# Mutations in a minibinder designed against Hsp33

The target is the redox-regulated molecular chaperone Hsp33 from Betaproteobacteria.

Target sequence: MQERNRFKLVENTLQRFLFEHSNIRGEIVSLDSSWKSVLARRNYPPSVRKLLGEITAATALLSATIKLDGTLSIQFKGQSALLLLLAETSGKSSFRSTAKWRDNKELAEPNVNLLAQGTLAVTITPKKSGQAYQGLVNVDSDSIQKSLEEYMQQSEQLTTRLWLASNDQKATGILLQKLPMEHRDVSDDWHRITTLASTVTNEELLTLDFETILKRLFHEETIRVFEENPVIFSCSCSENRTEGMLQSLGESEVRAILSEEGNVNITCEFCGKNYIYSSSGIDRIFSNESRESTRKTHGFIN

Starting binder sequence: MITLEDILKLKDEEEIRKALEKFAEEYGYTLLNFDDFVNLFDSEVGLLITIDFDDDKGILKVTYYFPKGKEIEKEYKLK

Modelled complex:
């Protein structure tokens, strides 16, 4: 009997599984300490935190279904107090997420649909050269999961169901997906298995381990479970990249910010690291761009 | 190198949208193309930039969303 195993921190993991006699795959994800890392940077209103956790779990689940090596980004653009939800993966084992909102009373009201009239976008950017792929869906409900299920059906032709939950400790979820089959009708299996999965509660998702959840939902099914994979919060911001971002905006735009604010203060939305540029810092940044721009146009001059 | 301010001075919406796609790829922004607007999200520090096209008024509006609720807005004319 090993006492240290009872005190091990829950790892941030995704586990795939397959129904052996059905053309259905599944995934289950739990983001624990990595989710707490997201929450530590900002005091998210509970309503925003709930939705951010749901989109974060969904992004991890959907990223694992994609064979393309690259980045999956899921973004919600809102029309009310909730301005932005964003979650993205980098590779298959790391993620970051953030939200933007305007503080107002809507955030605390229990019957307000913060997603109303918003738009959800799924963007896949290949790691190697290639065009990013983007699919859009207008959000017609108060549910991240329903919006993403619709996206998968309409834009990807992949019948998918999601069950998502989040609180101040975890972001978690289950994905089931019907795999393409040329000559087999598995519609009865899909309905039965998704009906079983729909009995899962938010409390179960947030408190039980994967084995317990899968046994409770699918004990009469034959399931092959694959190796767990880590899903870890990661941020790669740097001063060089922040300066590149400022250069990309253009000197006039950045100096307008400088004149209004006194300095340019950029805080990384993911990790909270702060980058502060005074007037002399801005002078340096655009002096280098001027030299680089001159070098880039050298062919015209010669 | 073309900057965002250079792109925003173009007068044709389709030309602007195409230039934004190339710009986002070059500088590492996540770009979201919507019918009425484009979102640029800086993948390194998370600066959100929204570019709204208003065909009825013949303008575009750029909003920079900085941390802690600061928003800076500018308008440009479309032709």

None of these binders was made or assayed; all structures and effects on binding are predictions.

## The binder's first helix and first strand

The first variant combined Leu8 to Ser, in helix 1, with Asn33 to Asp, in strand 1, and ranked worse than the starting design. Before and after mutation, position 8 only grazed target Glu253, and position 33 only grazed target Gln134 and Leu136. These marginal contacts did not explain the result, and the effects of the two mutations could not be separated. The starting design remained the parent sequence, the running best on which each variant was built and against which it was judged.

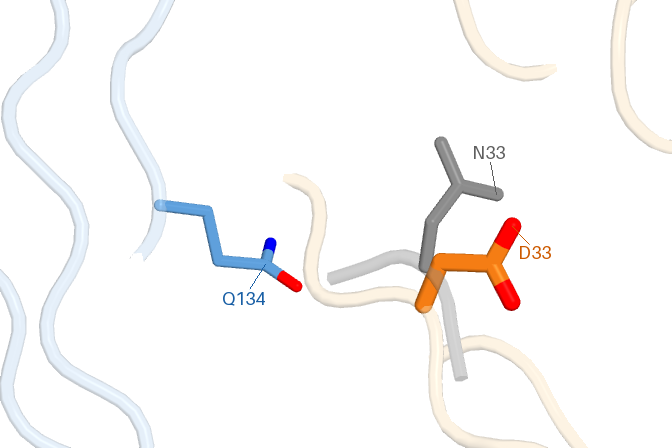
Asn33 to Asp beside target Gln134, with the old side chain in gray, the new one in orange and target residues in blue. Here and below, any dashes link polar atoms that lie close in one sampled model; some don't hold up in repeat predictions, and the text doesn't count them.

Leu4 to Trp, in helix 1, was predicted to weaken binding greatly. Leu4 had rested against target Leu249 and made a backbone-to-backbone hydrogen bond with Ser248. Trp still touched Leu249 and reached Glu253, but that bond disappeared, as did the one between binder Glu5 and the Leu249 backbone. The bulky indole probably pushed the start of the helix away from the target.

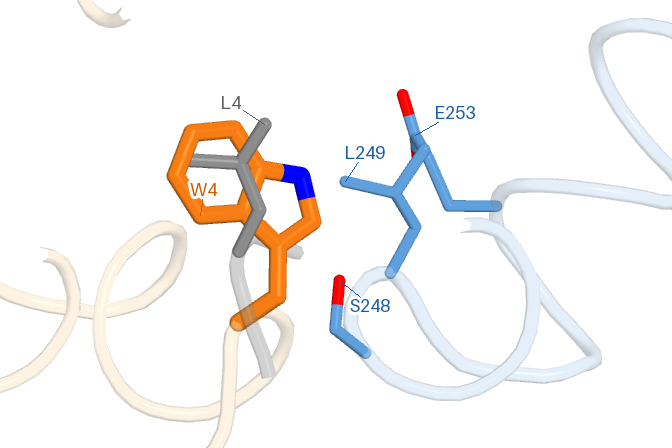
Leu4 to Trp with target Ser248, Leu249 and Glu253.

## The third strand and the helical face

Gly46 to Lys, in strand 3, ranked far worse. Gly46 had lain at the edge of contact with target Lys100, Glu269 and Phe270. The variant could not be placed reliably on the target, so its contacts were unknown. A long, charged side chain may not have fitted where glycine had needed almost no room.

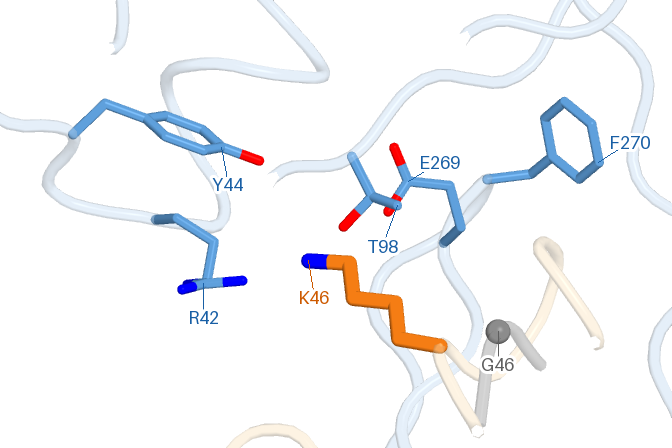
Gly46 to Lys near target Arg42, Tyr44, Thr98, Glu269 and Phe270.

A variant with Glu5 to Asp in helix 1 and Tyr27 to Ser in helix 2 was expected to be a much weaker binder. Glu5 had hydrogen-bonded to the backbone of target Leu249, Ser252 and Glu253, while Tyr27 had leaned on target Ser248. No dependable arrangement of the complex emerged. The shorter reach of Asp, the loss of the aromatic ring, or both could have been responsible.

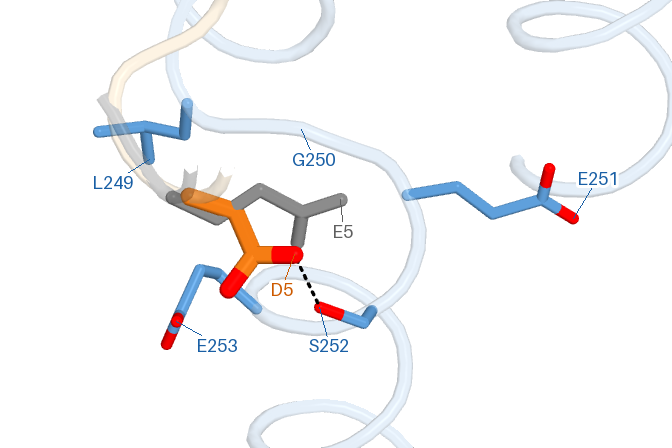
Glu5 to Asp beside the target segment from Leu249 to Glu253.

## The second strand and the helices

Replacing the strand 2 aromatic, Phe41 to Gly, was predicted to impair binding severely. The ring had nestled against target Leu84, Leu86 and Phe270, whereas Gly made no persistent contact. Nearby, binder Asp42 lost target Met245, and binder Ser43 exchanged its backbone hydrogen bond to target Arg96 for a bond to Glu88. The mutation likely left a hydrophobic patch uncovered, and flexible glycine may also have loosened the strand.

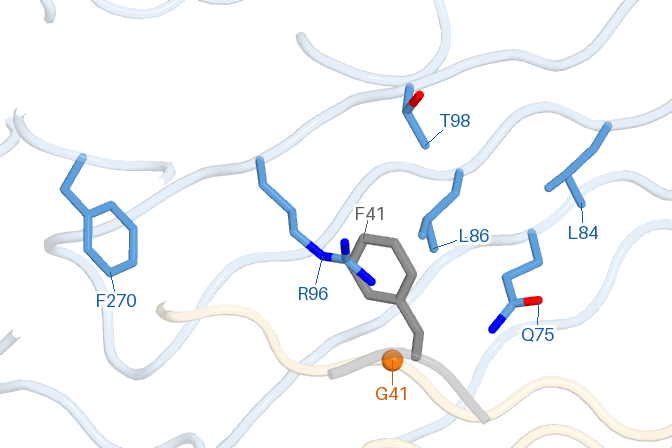
Phe41 to Gly among target residues including Leu84, Leu86 and Phe270.

Glu5 to Gln together with Phe23 to Gln, in helices 1 and 2, ranked worse. Gln5 preserved the hydrogen bonds of Glu and added one to the backbone of target Glu251. Gln23 replaced the ring's contact with target Ser248 with a hydrogen bond to that residue's backbone. The new polar bonds may not have repaid the loss of a hydrophobic side chain, although neither mutation was examined alone.

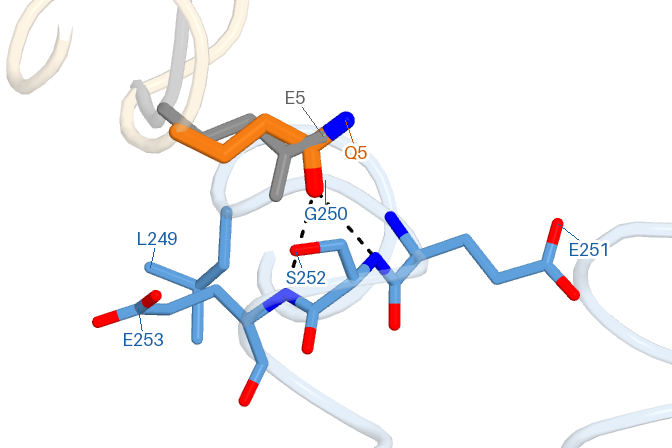
Glu5 to Gln with target Leu249, Gly250, Glu251, Ser252 and Glu253.

Asn39 to Ser, in strand 2, was predicted to improve binding. Asn39 had hydrogen-bonded to target Gln75 and touched Lys77, while Ser had no lasting contact. Elsewhere, binder Phe34 reached target Lys77, binder Ser43 bonded to target Glu88, and binder Lys68 met target Thr267. A smaller residue may have let the strands settle, but these gains had also appeared in lower-ranked variants and offered no clear explanation. This variant became the parent sequence.

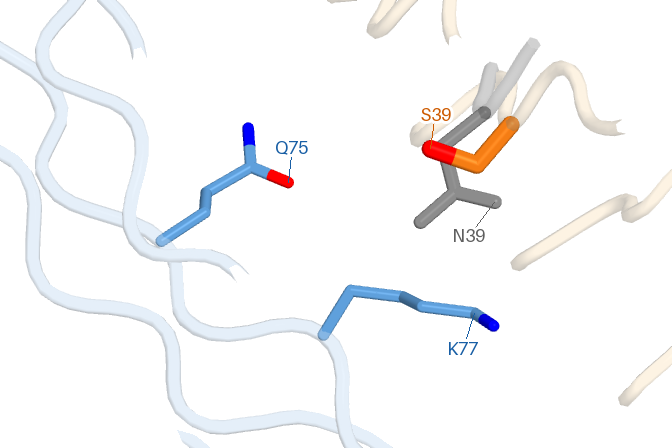
Asn39 to Ser beside target Gln75 and Lys77.

## The surface around target Glu253 and Ile266

The variant carrying Phe66 to Tyr, in strand 4, ranked far worse. Phe66 had contacted target Ile257 and Ile266, and Tyr retained only Ile266. The added hydroxyl gained no hydrogen bond to the target. Placing it among aliphatic side chains probably cost hydration and displaced the ring.

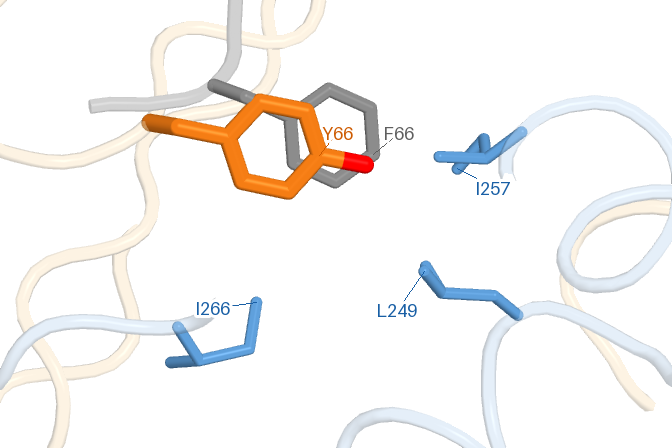
Phe66 to Tyr with target Leu249, Ile257 and Ile266.

Reversing a charge in helix 1, Glu5 to Lys, left predicted binding about the same. Glu5 had sat near the like charge of target Glu253. Lys formed a salt bridge with it, bonded to Ser252 and kept the backbone bond to Leu249, but gave up the bonds to the Ser252 and Glu253 backbone. These changes may have offset each other, and Glu5 was retained.

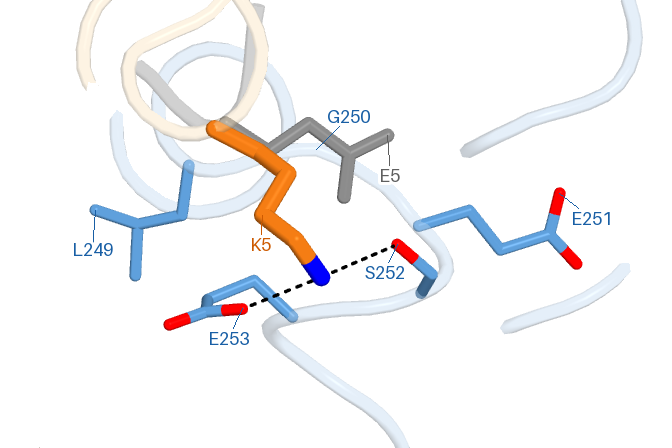
Glu5 to Lys beside target Leu249 through Glu253.

## The loops and adjoining strands

Lys68 to Glu, in the loop after strand 4, made little difference to the ranking. Lys had hydrogen-bonded to the backbone of target Arg41 and touched Thr267; Glu both touched and hydrogen-bonded to Thr267. With one polar interaction traded for another, the site appeared to accept either charge. The parent sequence was unchanged.

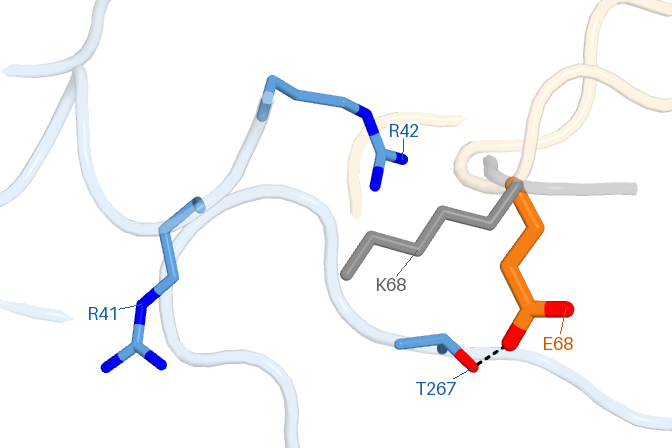
Glu68 in place of Lys68, near target Arg41, Arg42 and Thr267.

Glu44 to Asn, in the loop between strands 2 and 3, was predicted to strengthen binding. Glu had formed a salt bridge with target Arg241. Asn gave up that charge pair but stayed against Arg241, contacted Cys237, and hydrogen-bonded to Thr242 and the Ser238 backbone. Its own backbone bonded to target Arg96. The short amide, which can both donate and accept hydrogen bonds, apparently suited this polar site better than a carboxylate. The mutation entered the parent sequence.

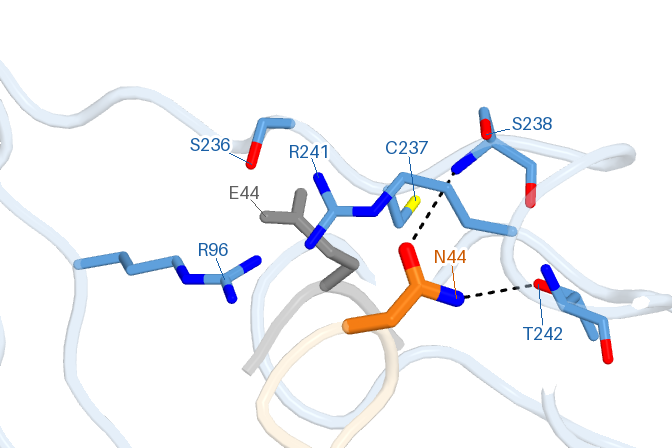
Glu44 to Asn with target Arg96, Cys237, Ser238, Arg241 and Thr242.

Pairing Tyr65 to Glu in strand 4 with Glu73 to Asp in strand 5 gave a design expected to be a weaker binder. Tyr65 had lain against target Leu83 and Arg102 and hydrogen-bonded to the latter. Glu kept only the backbone bond to target Lys100 and formed no salt bridge with either basic residue. Position 73 made no consistent contact in either form, so loss of the ring was the likelier cause, though it was not isolated.

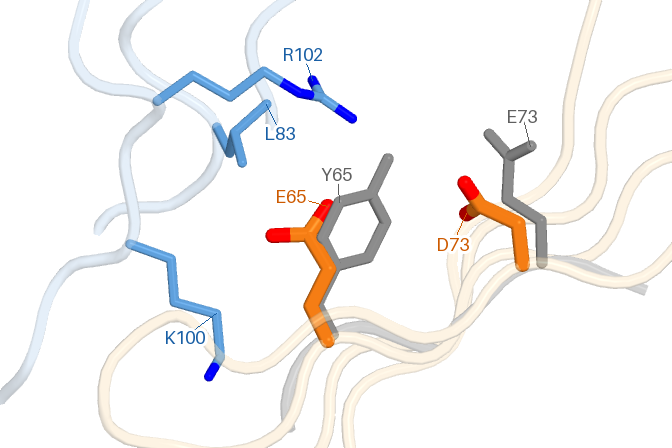
Tyr65 to Glu and Glu73 to Asp, with target Leu83, Lys100 and Arg102.

With Thr30 to Leu, in strand 1, the design ranked about level with the parent sequence. Thr had touched target Gln75, whereas Leu met Ser73 and Thr123. Binder Leu31 regained a backbone bond to target Gln134, while binder Leu32 and Ser39 lost contact with target Lys77. The strands seemed to exchange comparable contacts, and Thr30 was kept.

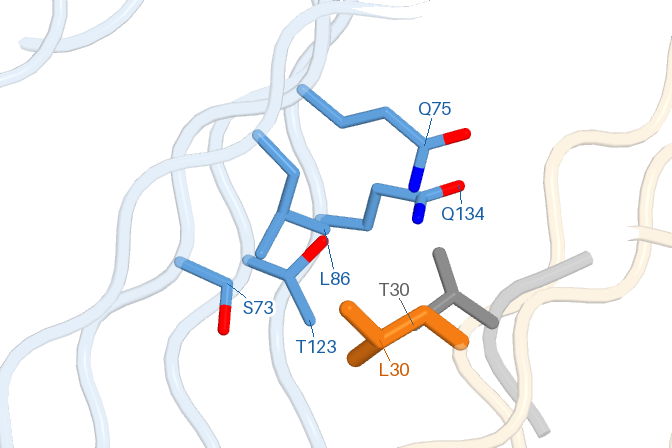
Thr30 to Leu among target Ser73, Gln75, Leu86, Thr123 and Gln134.

## The helices and the third strand

Tyr27 to Trp in helix 2, combined with Thr50 to Asp in strand 3, ranked better. Trp extended the ring's contact from target Ser248 to Gln247 as well. Thr50 had only brushed target Lys77, and Asp formed a salt bridge with it. Binder Phe66 lost its contact with target Ile266. The broader ring, the charge pair or both could have produced the gain, and both mutations passed into the parent sequence.

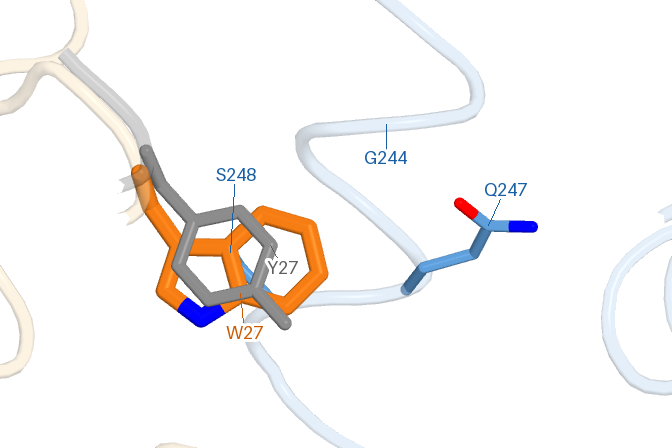
Tyr27 to Trp with target Gly244, Gln247 and Ser248.

Leu4 to Ile, in helix 1, had no appreciable effect on predicted binding. Like Leu, Ile contacted target Leu249 and kept the backbone bond to Ser248. Taken with the Trp variant, this suggested that the site accepted a different branching pattern but not much more bulk. Leu4 was retained.

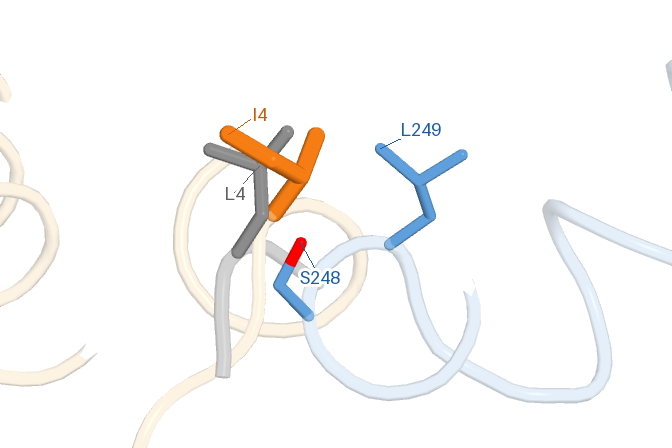
Leu4 to Ile beside target Ser248 and Leu249.

Gly46 to Lys, introduced into strand 3 of the updated parent sequence, was again predicted to weaken binding greatly. Gly46 had by then acquired a backbone hydrogen bond to target Lys100. Lys lost it and instead touched target Cys268, while binder Asn44 lost its backbone bond to target Arg96. The results in both backgrounds suggested that a long side chain here hindered close approach to the target. Gly46 was kept.

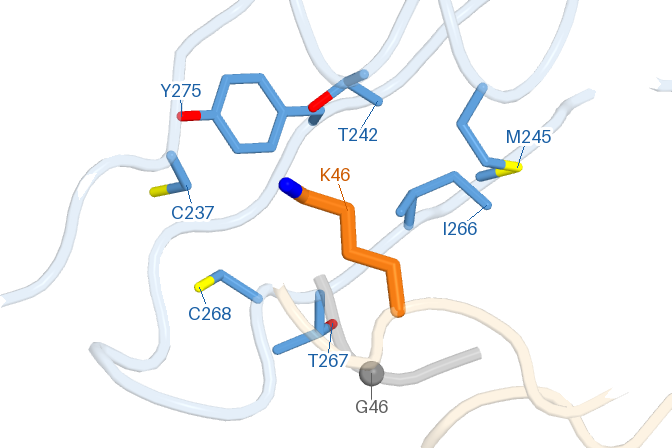
Gly46 to Lys among target residues including Met245, Ile266 and Cys268.

## The complete interface

The best design carried Tyr27 to Trp, Asn39 to Ser, Glu44 to Asn and Thr50 to Asp. It ranked far better than the starting design, and its interface was predicted with confidence.

Final binder sequence: MITLEDILKLKDEEEIRKALEKFAEEWGYTLLNFDDFVSLFDSNVGLLIDIDFDDDKGILKVTYYFPKGKEIEKEYKLK

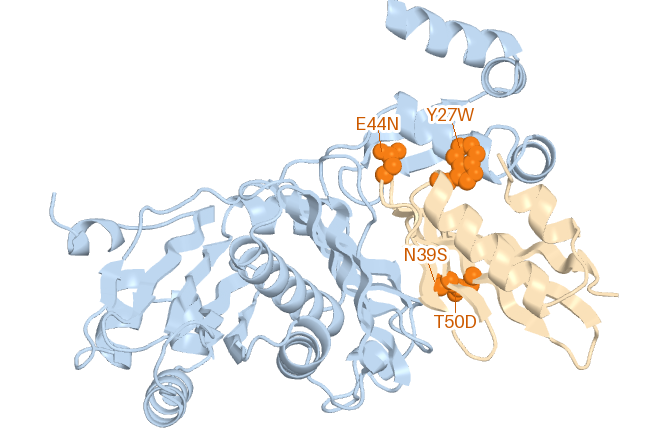
The final complex, with the target in pale blue, the binder in pale orange and side chains that differ from the start as orange spheres.

The predictions favored a binder that brought its backbone close to the target and covered the hydrophobic patch at target Leu84 and Leu86 with Phe41. Close approach appeared to require Gly46 near target Lys100 and a medium aliphatic residue, Leu or Ile, at binder position 4 against target Leu249. Asn was preferred at binder position 44, beside target Ser238 and Thr242, and the smaller Ser at position 39. Phe was favored over Tyr at binder position 66, although it made no steady target contact in the final model.

Evidence from paired mutations was less certain. It favored aromatic residues at binder positions 23 and 27 over target Ser248, Tyr65 beside target Leu83 and Arg102, and Asp50 opposite target Lys77. Binder positions 5 and 68 accepted either Glu or Lys, and position 30 either Thr or Leu. The changes predicted to be most clearly worth avoiding were added bulk at binder positions 4 and 46, a hydroxyl on the ring at 66, and removal of the ring at 41.